Mutations in a nanobody modelled against a DUF2750 domain

The target is a DUF2750 domain-containing protein from Saccharospirillaceae: MTNPMTADEQQAIVQLSAEERFEYFLEQAVATGCVWTLRGDDGGVLMSAEGKECMPVWPSEAFAATWAVDDWADCAPFMIDLDAWMQRWLPGMQTDGLSVVVFPDDAEEGLVLRPKELKKAMQETQQG

The starting nanobody, numbered sequentially along its chain, is: QVQLQESGGGLVQAGGSLRLSCAASGRTYFLHLMGWFRQAPGKEREFVAAVTKSGGSTYYADSVKGRFTISRDNAKNTVFLQMNSLKPEDTAVYYCAGPDGYEDSTEEEAFFYWGKGTQVTVSS

Computed backbone of the complex, before any changes:
Amino acid sequence: MTNPMTADEQQAIVQLSAEERFEYFLEQAVATGCVWTLRGDDGGVLMSAEGKECMPVWPSEAFAATWAVDDWADCAPFMIDLDAWMQRWLPGMQTDGLSVVVFPDDAEEGLVLRPKELKKAMQETQQG
Amino acid sequence: QVQLQESGGGLVQAGGSLRLSCAASGRTYFLHLMGWFRQAPGKEREFVAAVTKSGGSTYYADSVKGRFTISRDNAKNTVFLQMNSLKPEDTAVYYCAGPDGYEDSTEEEAFFYWGKGTQVTVSS
Repeated sequence: MTNPMTADEQQAIVQLSAEERFEYFLEQAVATGCVWTLRGDDGGVLMSAEGKECMPVWPSEAFAATWAVDDWADCAPFMIDLDAWMQRWLPGMQTDGLSVVVFPDDAEEGLVLRPKELKKAMQETQQG
Repeated sequence: QVQLQESGGGLVQAGGSLRLSCAASGRTYFLHLMGWFRQAPGKEREFVAAVTKSGGSTYYADSVKGRFTISRDNAKNTVFLQMNSLKPEDTAVYYCAGPDGYEDSTEEEAFFYWGKGTQVTVSS
């Protein structure tokens, strides 16, 4: 029952509100056991959002891959296992003062959360 | 972009000591673990030592335990390798390395950023 998502289905998800995309991300990350970001020749991608340096994350390889264009054409989707994300990445990012921008849309808009806040939301999703 | 710059290599007699330094510059957020690898001519590159940003964990290859000490100055984004009781088999190019992320593995594949290396030669 895991059919590839059609282009129409992908576009429908991208058009959701930032809050709805956030909920979709939480469900998908927990269900698939991983999160996706971008990594290029110079390392992981960071973007500015709300005056902060943010690591972007996406719910699937396919969504992350749509961003590997233009200035990011040298980047590729990079998978982080959920246990590593929860145990090392989020705590480390918190210590380093980085934030997370979750599932940014075409306009580079998405919810920006501190790693501690995102970890809590993901833990709650794992329980529910 | 992260750049790693080694210094402190040179020629030393067996039994002597050297102190290597590795300064990190640029976007250093993801340097949770920094460490050293070495490669002698005709051999595979091998892990030497690593230390976490907090200093809470240090890792050493068996061949250097008790002789080498790794330390880190986070204010300067610099890691140090104190090498004592040097042996001719320690002769190698020493590379500073770090992951792109919050990895704690000492396997070579977990390291993304690499310095150019500094030569250490131990004469008998």

All structures and binding outcomes described here are computed rather than measured.

The first variant changes D to K at position 104 and Y to N at position 113, both in CDR3. D104 grazes the target's R88, and Y113 hydrogen-bonds to the backbone of the target's D42. As far as predicted binding goes, the pair is strongly detrimental, and the starting design remains the running best. No reliable complex emerges. Lysine may repel R88, and asparagine may not reach D42.

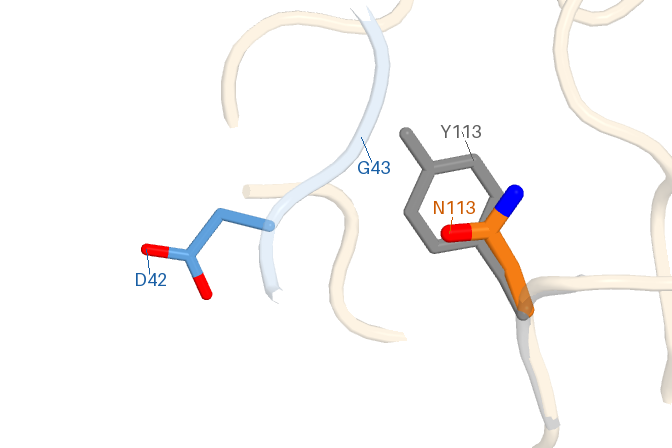
Y to N at position 113, overlaid on the earlier complex near target D42 and G43, with the old side chain gray, the new one orange and target residues blue. These views use one predicted model apiece and draw its polar contacts as dashes; only those that persist from model to model count as bonds in the text.

The next variant changes Y to A at position 29 in CDR1, G to T at 101 and Y to A at 102. Y29 lies against target L46, E53 and L98, hydrogen-bonding to E53, while G101 brushes W89. Y102 rests on the target's helical R88, W89, G92 and M93, with hydrogen bonds to R88 and D96. Of the two, the running best is predicted to bind far better. The variant finds no convincing placement, plausibly because alanines cannot fill the space the rings leave.

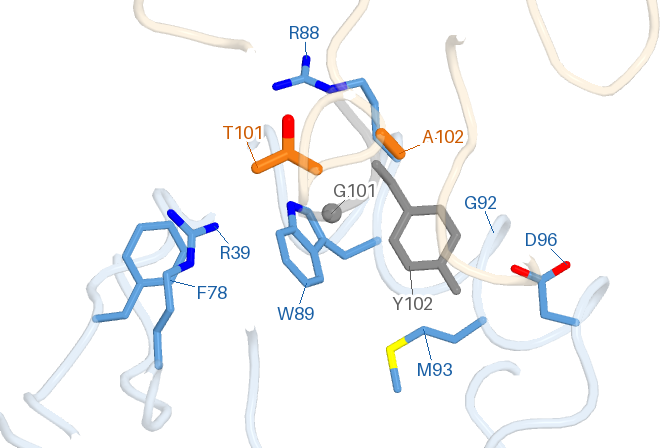
Y to A at position 102 and G to T at 101, overlaid on the earlier complex near target R88, W89 and M93.

D to Q at position 100 comes with E to W at 103. D100 forms a salt bridge and a backbone hydrogen bond with target R39, touches G43 and bonds to the backbone of G44; E103 pairs with target R88. The resulting complex is likely much looser than with the running best. Its arrangement is uncertain, but both mutations remove a negative charge facing an arginine, which may explain the loss.

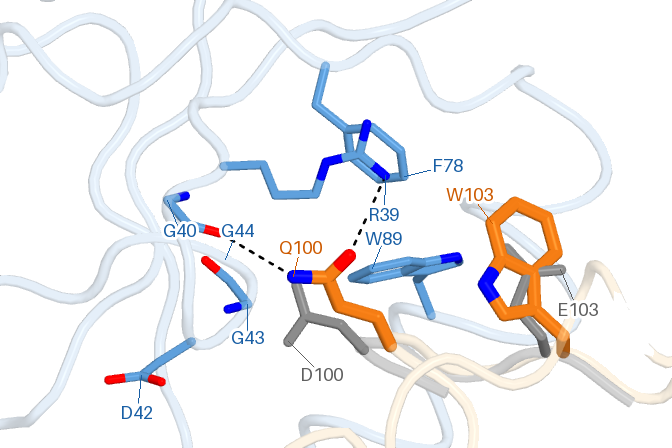
D to Q at position 100 and E to W at 103, near target R39, G44 and W89.

In CDR1, Y to H at position 29 accompanies F to K at 30. Y29 contacts target L46, E53 and L98, and F30 also leans on L98. For predicted binding, the pair is detrimental and is dropped. H29 meets D96 and L98, while K30 hydrogen-bonds to the backbone of G44. Polar side chains probably cover the target's leucines less well.

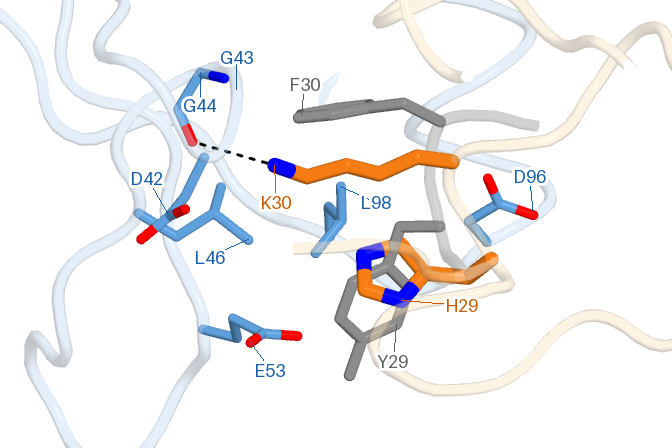
Y to H at position 29 and F to K at 30, near target G44, L46 and L98.

P to T at position 99 alters a CDR3 residue with no persistent target contact. The better predicted binder is the variant, which becomes the running best. T99 also stays clear of the target, but the binder's F30 now touches G44 and its Y102 packs against D96. Removing proline's backbone constraint may let the loops settle differently.

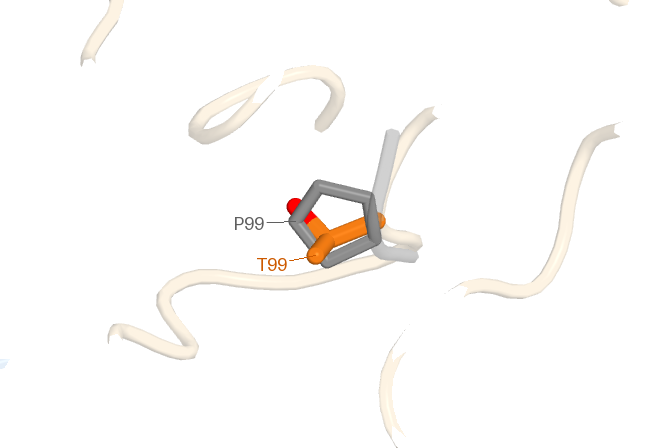
P to T at position 99, with no target residue near enough to draw.

F to D at position 30 replaces a ring now seated on target G44, L46 and L98. This complex is likely far looser than with the running best. D30 only skims G43 and G44, and although the binder's D104 gains contact with R88, D100 loses its backbone bond to R39. A short, charged side chain seems ill suited to this nonpolar patch.

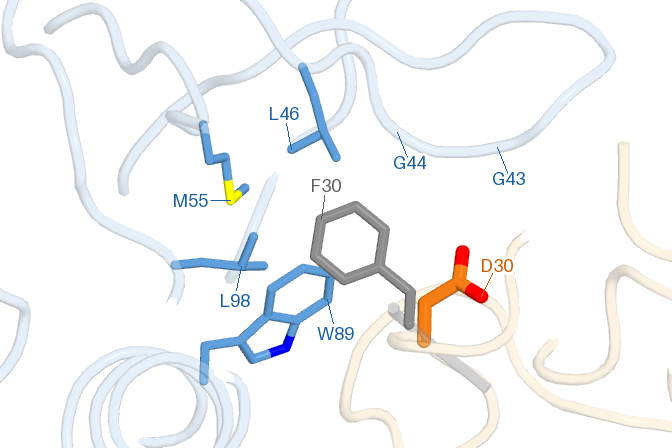
F to D at position 30, near target G44, L46 and L98.

Y to I at position 29 replaces a tyrosine that at this stage rests on target L46 and L98. The mutation is predicted to benefit binding and is carried forward. I29 sits against D96 and L98, while the binder's R27 picks up L46 and its D104 meets R88. The compact hydrophobe may preserve leucine coverage while making room for R27.

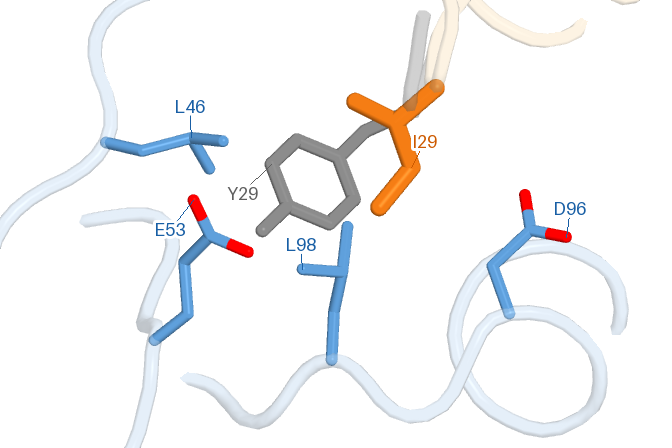
Y to I at position 29, near target L46, D96 and L98.

D to S at position 100 is combined with Y to W at 102. D100 holds target R39 and G44, and Y102 spans R88 to D96. Of the two designs, the running best is expected to bind far better. The variant cannot be placed with confidence. Serine lacks the charge for R39, and tryptophan lacks the hydroxyl suited to D96, so either could be responsible.

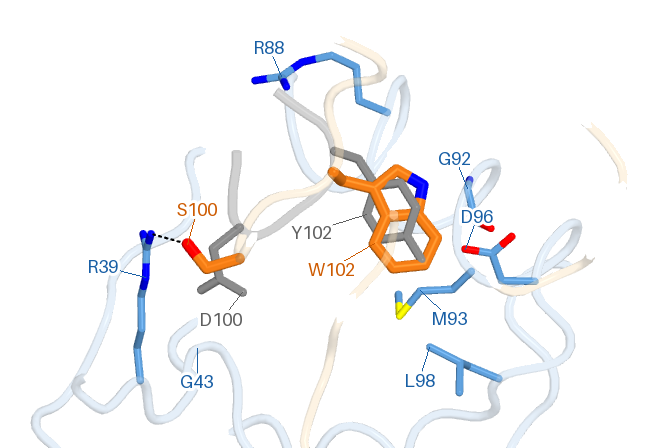
Y to W at position 102 and D to S at 100, near target R39, M93 and D96.

Another variant changes F to Y at position 30 and Y to N at 102. F30 covers target G44, L46 and L98, beside the helical patch occupied by Y102. The complex is likely much looser than with the running best. Y30 extends to M93 and hydrogen-bonds with G44 and D96, but N102 hardly reaches R88 and W89. The nanobody shifts, bringing its L4, A24 and S25 to target D42 as Q1 and R27 lose contacts. The new interactions apparently cannot replace the ring at 102.

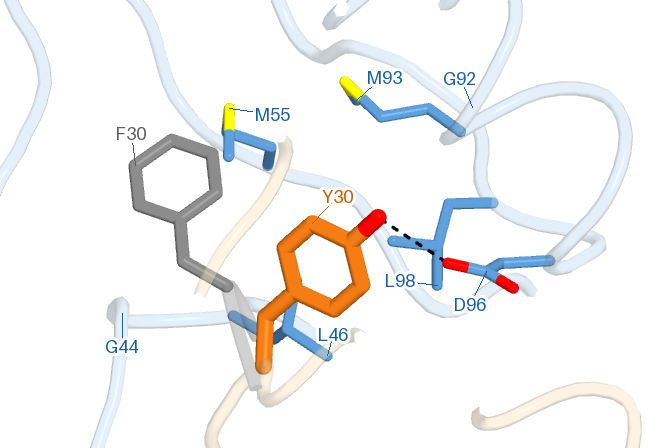
F to Y at position 30, with the old binder overlaid on the new arrangement, near target G44, M93 and D96.

T to E at position 52 and S to I at 54, both in CDR2, come with E to T at 103. Neither CDR2 residue consistently touches the target, whereas E103 forms a salt bridge with its R88. As far as predicted binding goes, the set is beneficial and is kept. I54 lies on target G92 and T95, E52 and T103 lightly touch R88, and the binder's R27 leaves L46. Added hydrophobic coverage may help, though no mutation is isolated.

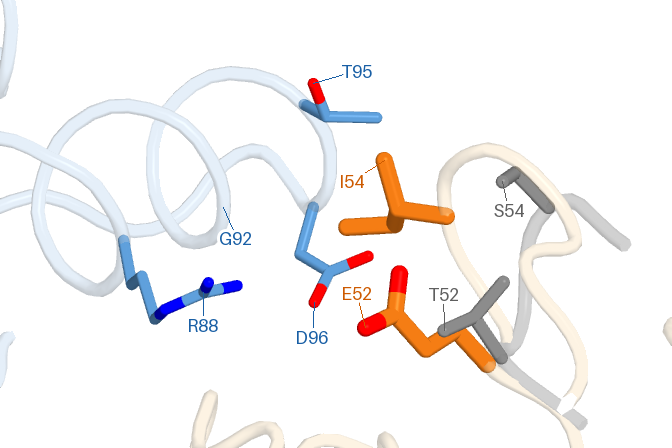
S to I at position 54 and T to E at 52, near target R88, G92 and T95.

Y to M at position 113 replaces a residue that lies against target D42 and hydrogen-bonds to its backbone. The better predicted binder is the running best. M113 makes no lasting contact, probably because a flexible side chain without a hydroxyl has little hold on this polar loop.

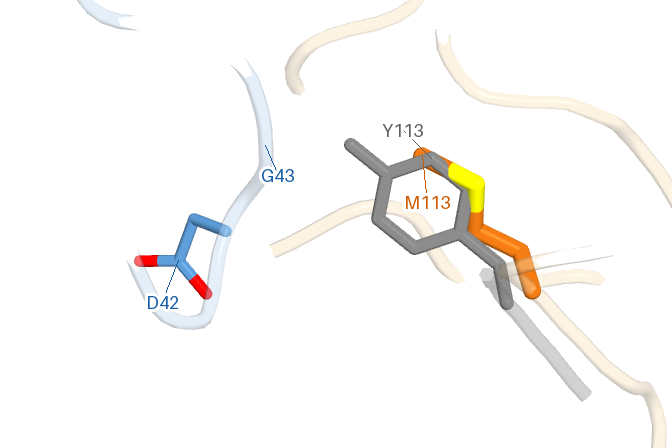
Y to M at position 113, near target D42 and G43.

G to E at position 101 accompanies D to N at 104. G101 grazes target W89, and D104 now forms a salt bridge with R88. The complex is likely far looser than with the running best. E101 presses on target F78 and W89, and N104 touches R88 without the charge pairing. The binder's H32 gains a bond to D96, but R27 releases D42 and I29 leaves D96 and L98. A carboxylate forced against aromatic residues may disturb the fit.

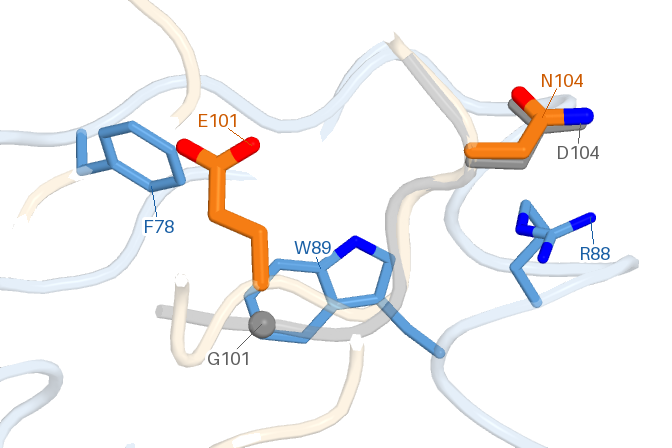
G to E at position 101 and D to N at 104, near target F78, R88 and W89.

Y to V at position 113 again replaces the tyrosine bonded to target D42. For predicted binding it is strongly detrimental, and it is discarded. V113 has no stable contact; the binder's F112 meets D42 and its F30 loses W89. Valine lacks both reach and a side-chain hydrogen-bond donor, which may explain why it fares worse than the longer methionine.

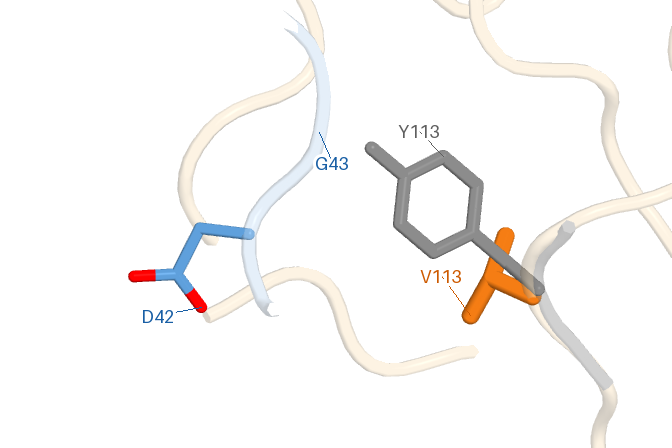
Y to V at position 113, near target D42 and G43.

F to L at position 30 is paired with H to N at 32. F30 contacts target G44, L46, W89 and L98, while H32 has no regular partner. Of the two designs, the variant is predicted to bind better and becomes the running best. L30 keeps only G44 and L46, and N32 just reaches R88. These contacts do not explain the gain, and either mutation could contribute.

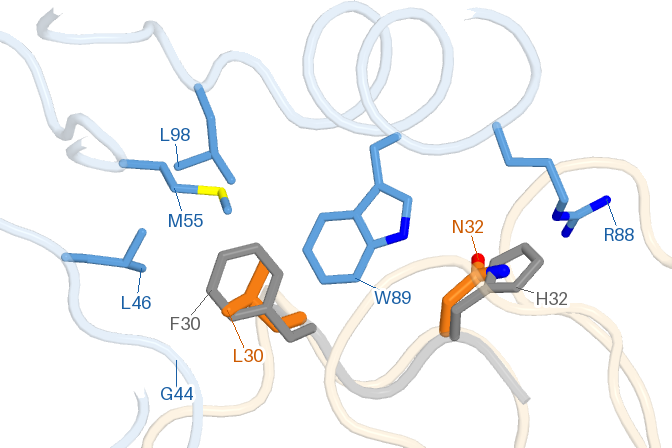
F to L at position 30 and H to N at 32, near target G44, L46 and R88.

L to G at position 30 removes the side chain resting on target G44 and L46. The complex is likely much looser than with the running best. G30 makes a backbone hydrogen bond to D96, but the binder's D100 loses its backbone bond to R39, as it does with aspartate at 30. Hydrophobic bulk here may both cover L46 and support CDR3.

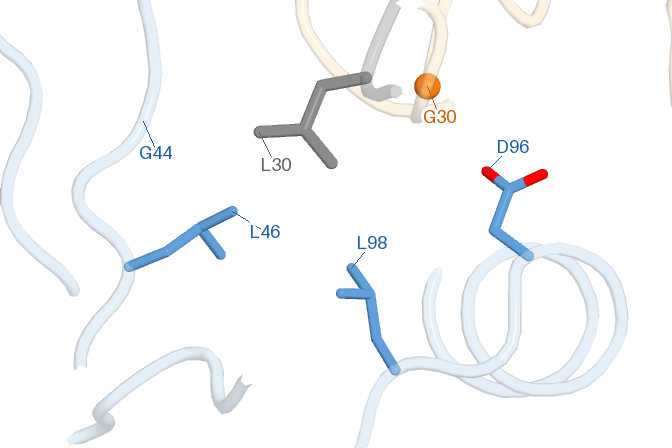
L to G at position 30, near target G44, L46 and D96.

I to Y at position 29, L to F at 30 and T to E at 103 restore starting residues. I29 touches target D96 and L98, L30 touches G44 and L46, and T103 skims R88. Together the mutations are predicted to be strongly detrimental, and none is kept. Y29 meets only L46, F30 spreads to M55, W89 and L98, and E103 brushes R88 and W89 without regaining its salt bridge. The original residues may fit poorly among their altered neighbours.

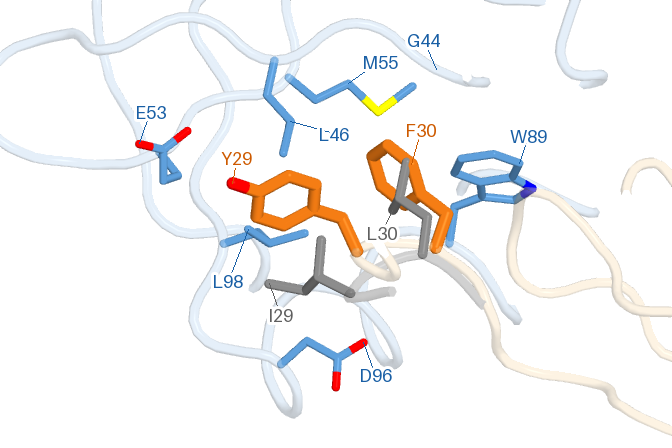
L to F at position 30 and I to Y at 29, near target L46, W89 and L98.

D to G at position 104 removes a side chain that lies against target R88 and pairs with its charge. Neither design is clearly the better predicted binder, so the running best stands. G104 scarcely touches R88, but the binder's T103 gains a backbone hydrogen bond to it. This salt bridge appears dispensable, perhaps because the binder's E52 also pairs with R88.

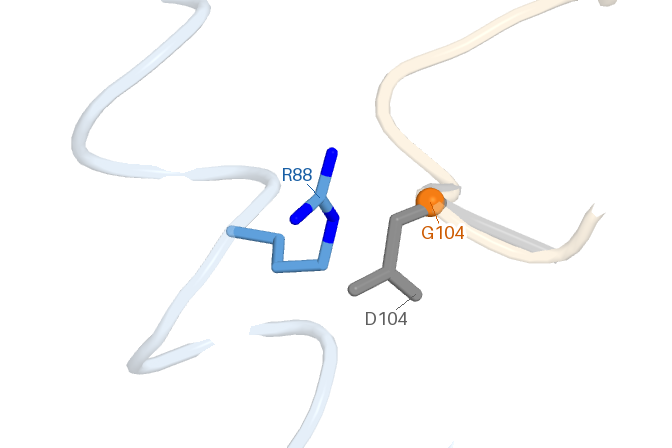
D to G at position 104, near target R88.

E to W at position 52 comes with D to Q at 100 and Y to R at 113. E52 and D100 form salt bridges with target R88 and R39 respectively, and Y113 bonds to D42. The complex is likely far looser than with the running best. No dependable binding arrangement is found, plausibly because several polar anchors disappear together.

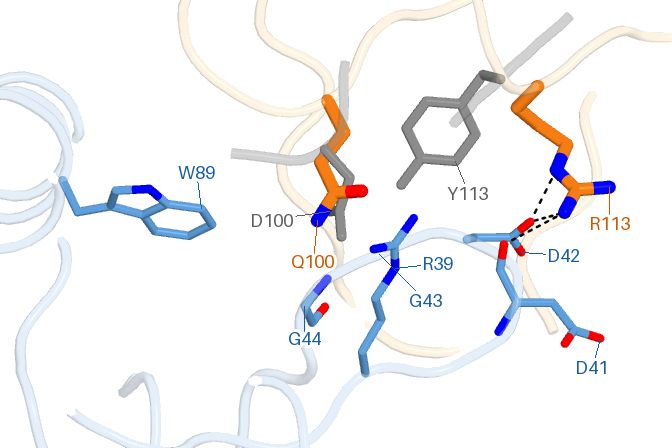
D to Q at position 100 and Y to R at 113, near target R39, D42 and G44.

The best design overall carries I29, L30, N32, E52, I54, T99 and T103. Its interface is modelled with confidence, and it is predicted to bind far better than the starting nanobody.

Its sequence is: QVQLQESGGGLVQAGGSLRLSCAASGRTILLNLMGWFRQAPGKEREFVAAVEKIGGSTYYADSVKGRFTISRDNAKNTVFLQMNSLKPEDTAVYYCAGTDGYTDSTEEEAFFYWGKGTQVTVSS

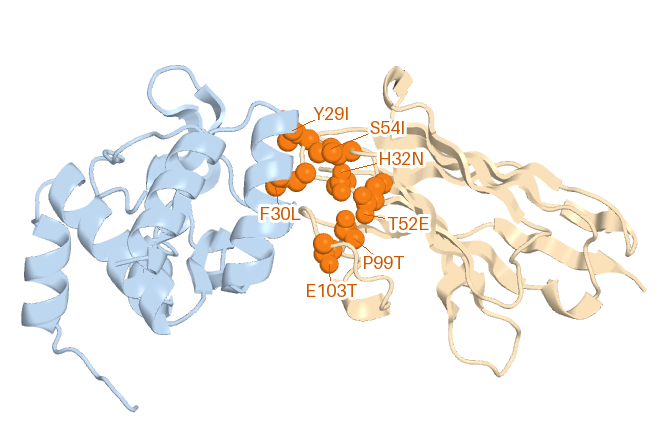
The final complex, with the target pale blue, the binder pale orange and side chains that differ from the start shown as orange spheres.

The predictions favor a binder that bridges the target's R39–L46 stretch and its helical R88–D96 surface. In CDR3, they favor aspartate at 100 for R39, and tyrosine at 102 to cover the helical surface and bond to D96. Every variant replacing either is predicted to bind much worse, though always with other mutations present. Tyrosine at 113, holding target D42, is supported by single mutations.

In CDR1, the predictions favor medium-sized hydrophobes, I29 and L30, over the target's L98 and L46. In CDR2, the best design sets I54 on target G92 and T95, K53 against D96 and E52 against R88, while the charge at binder position 104 appears optional. Threonine is preferred to proline at 99. The predictions argue against aspartate or glycine at 30, methionine or valine at 113 and, less certainly, replacing the glycine at 101 beside the target's W89.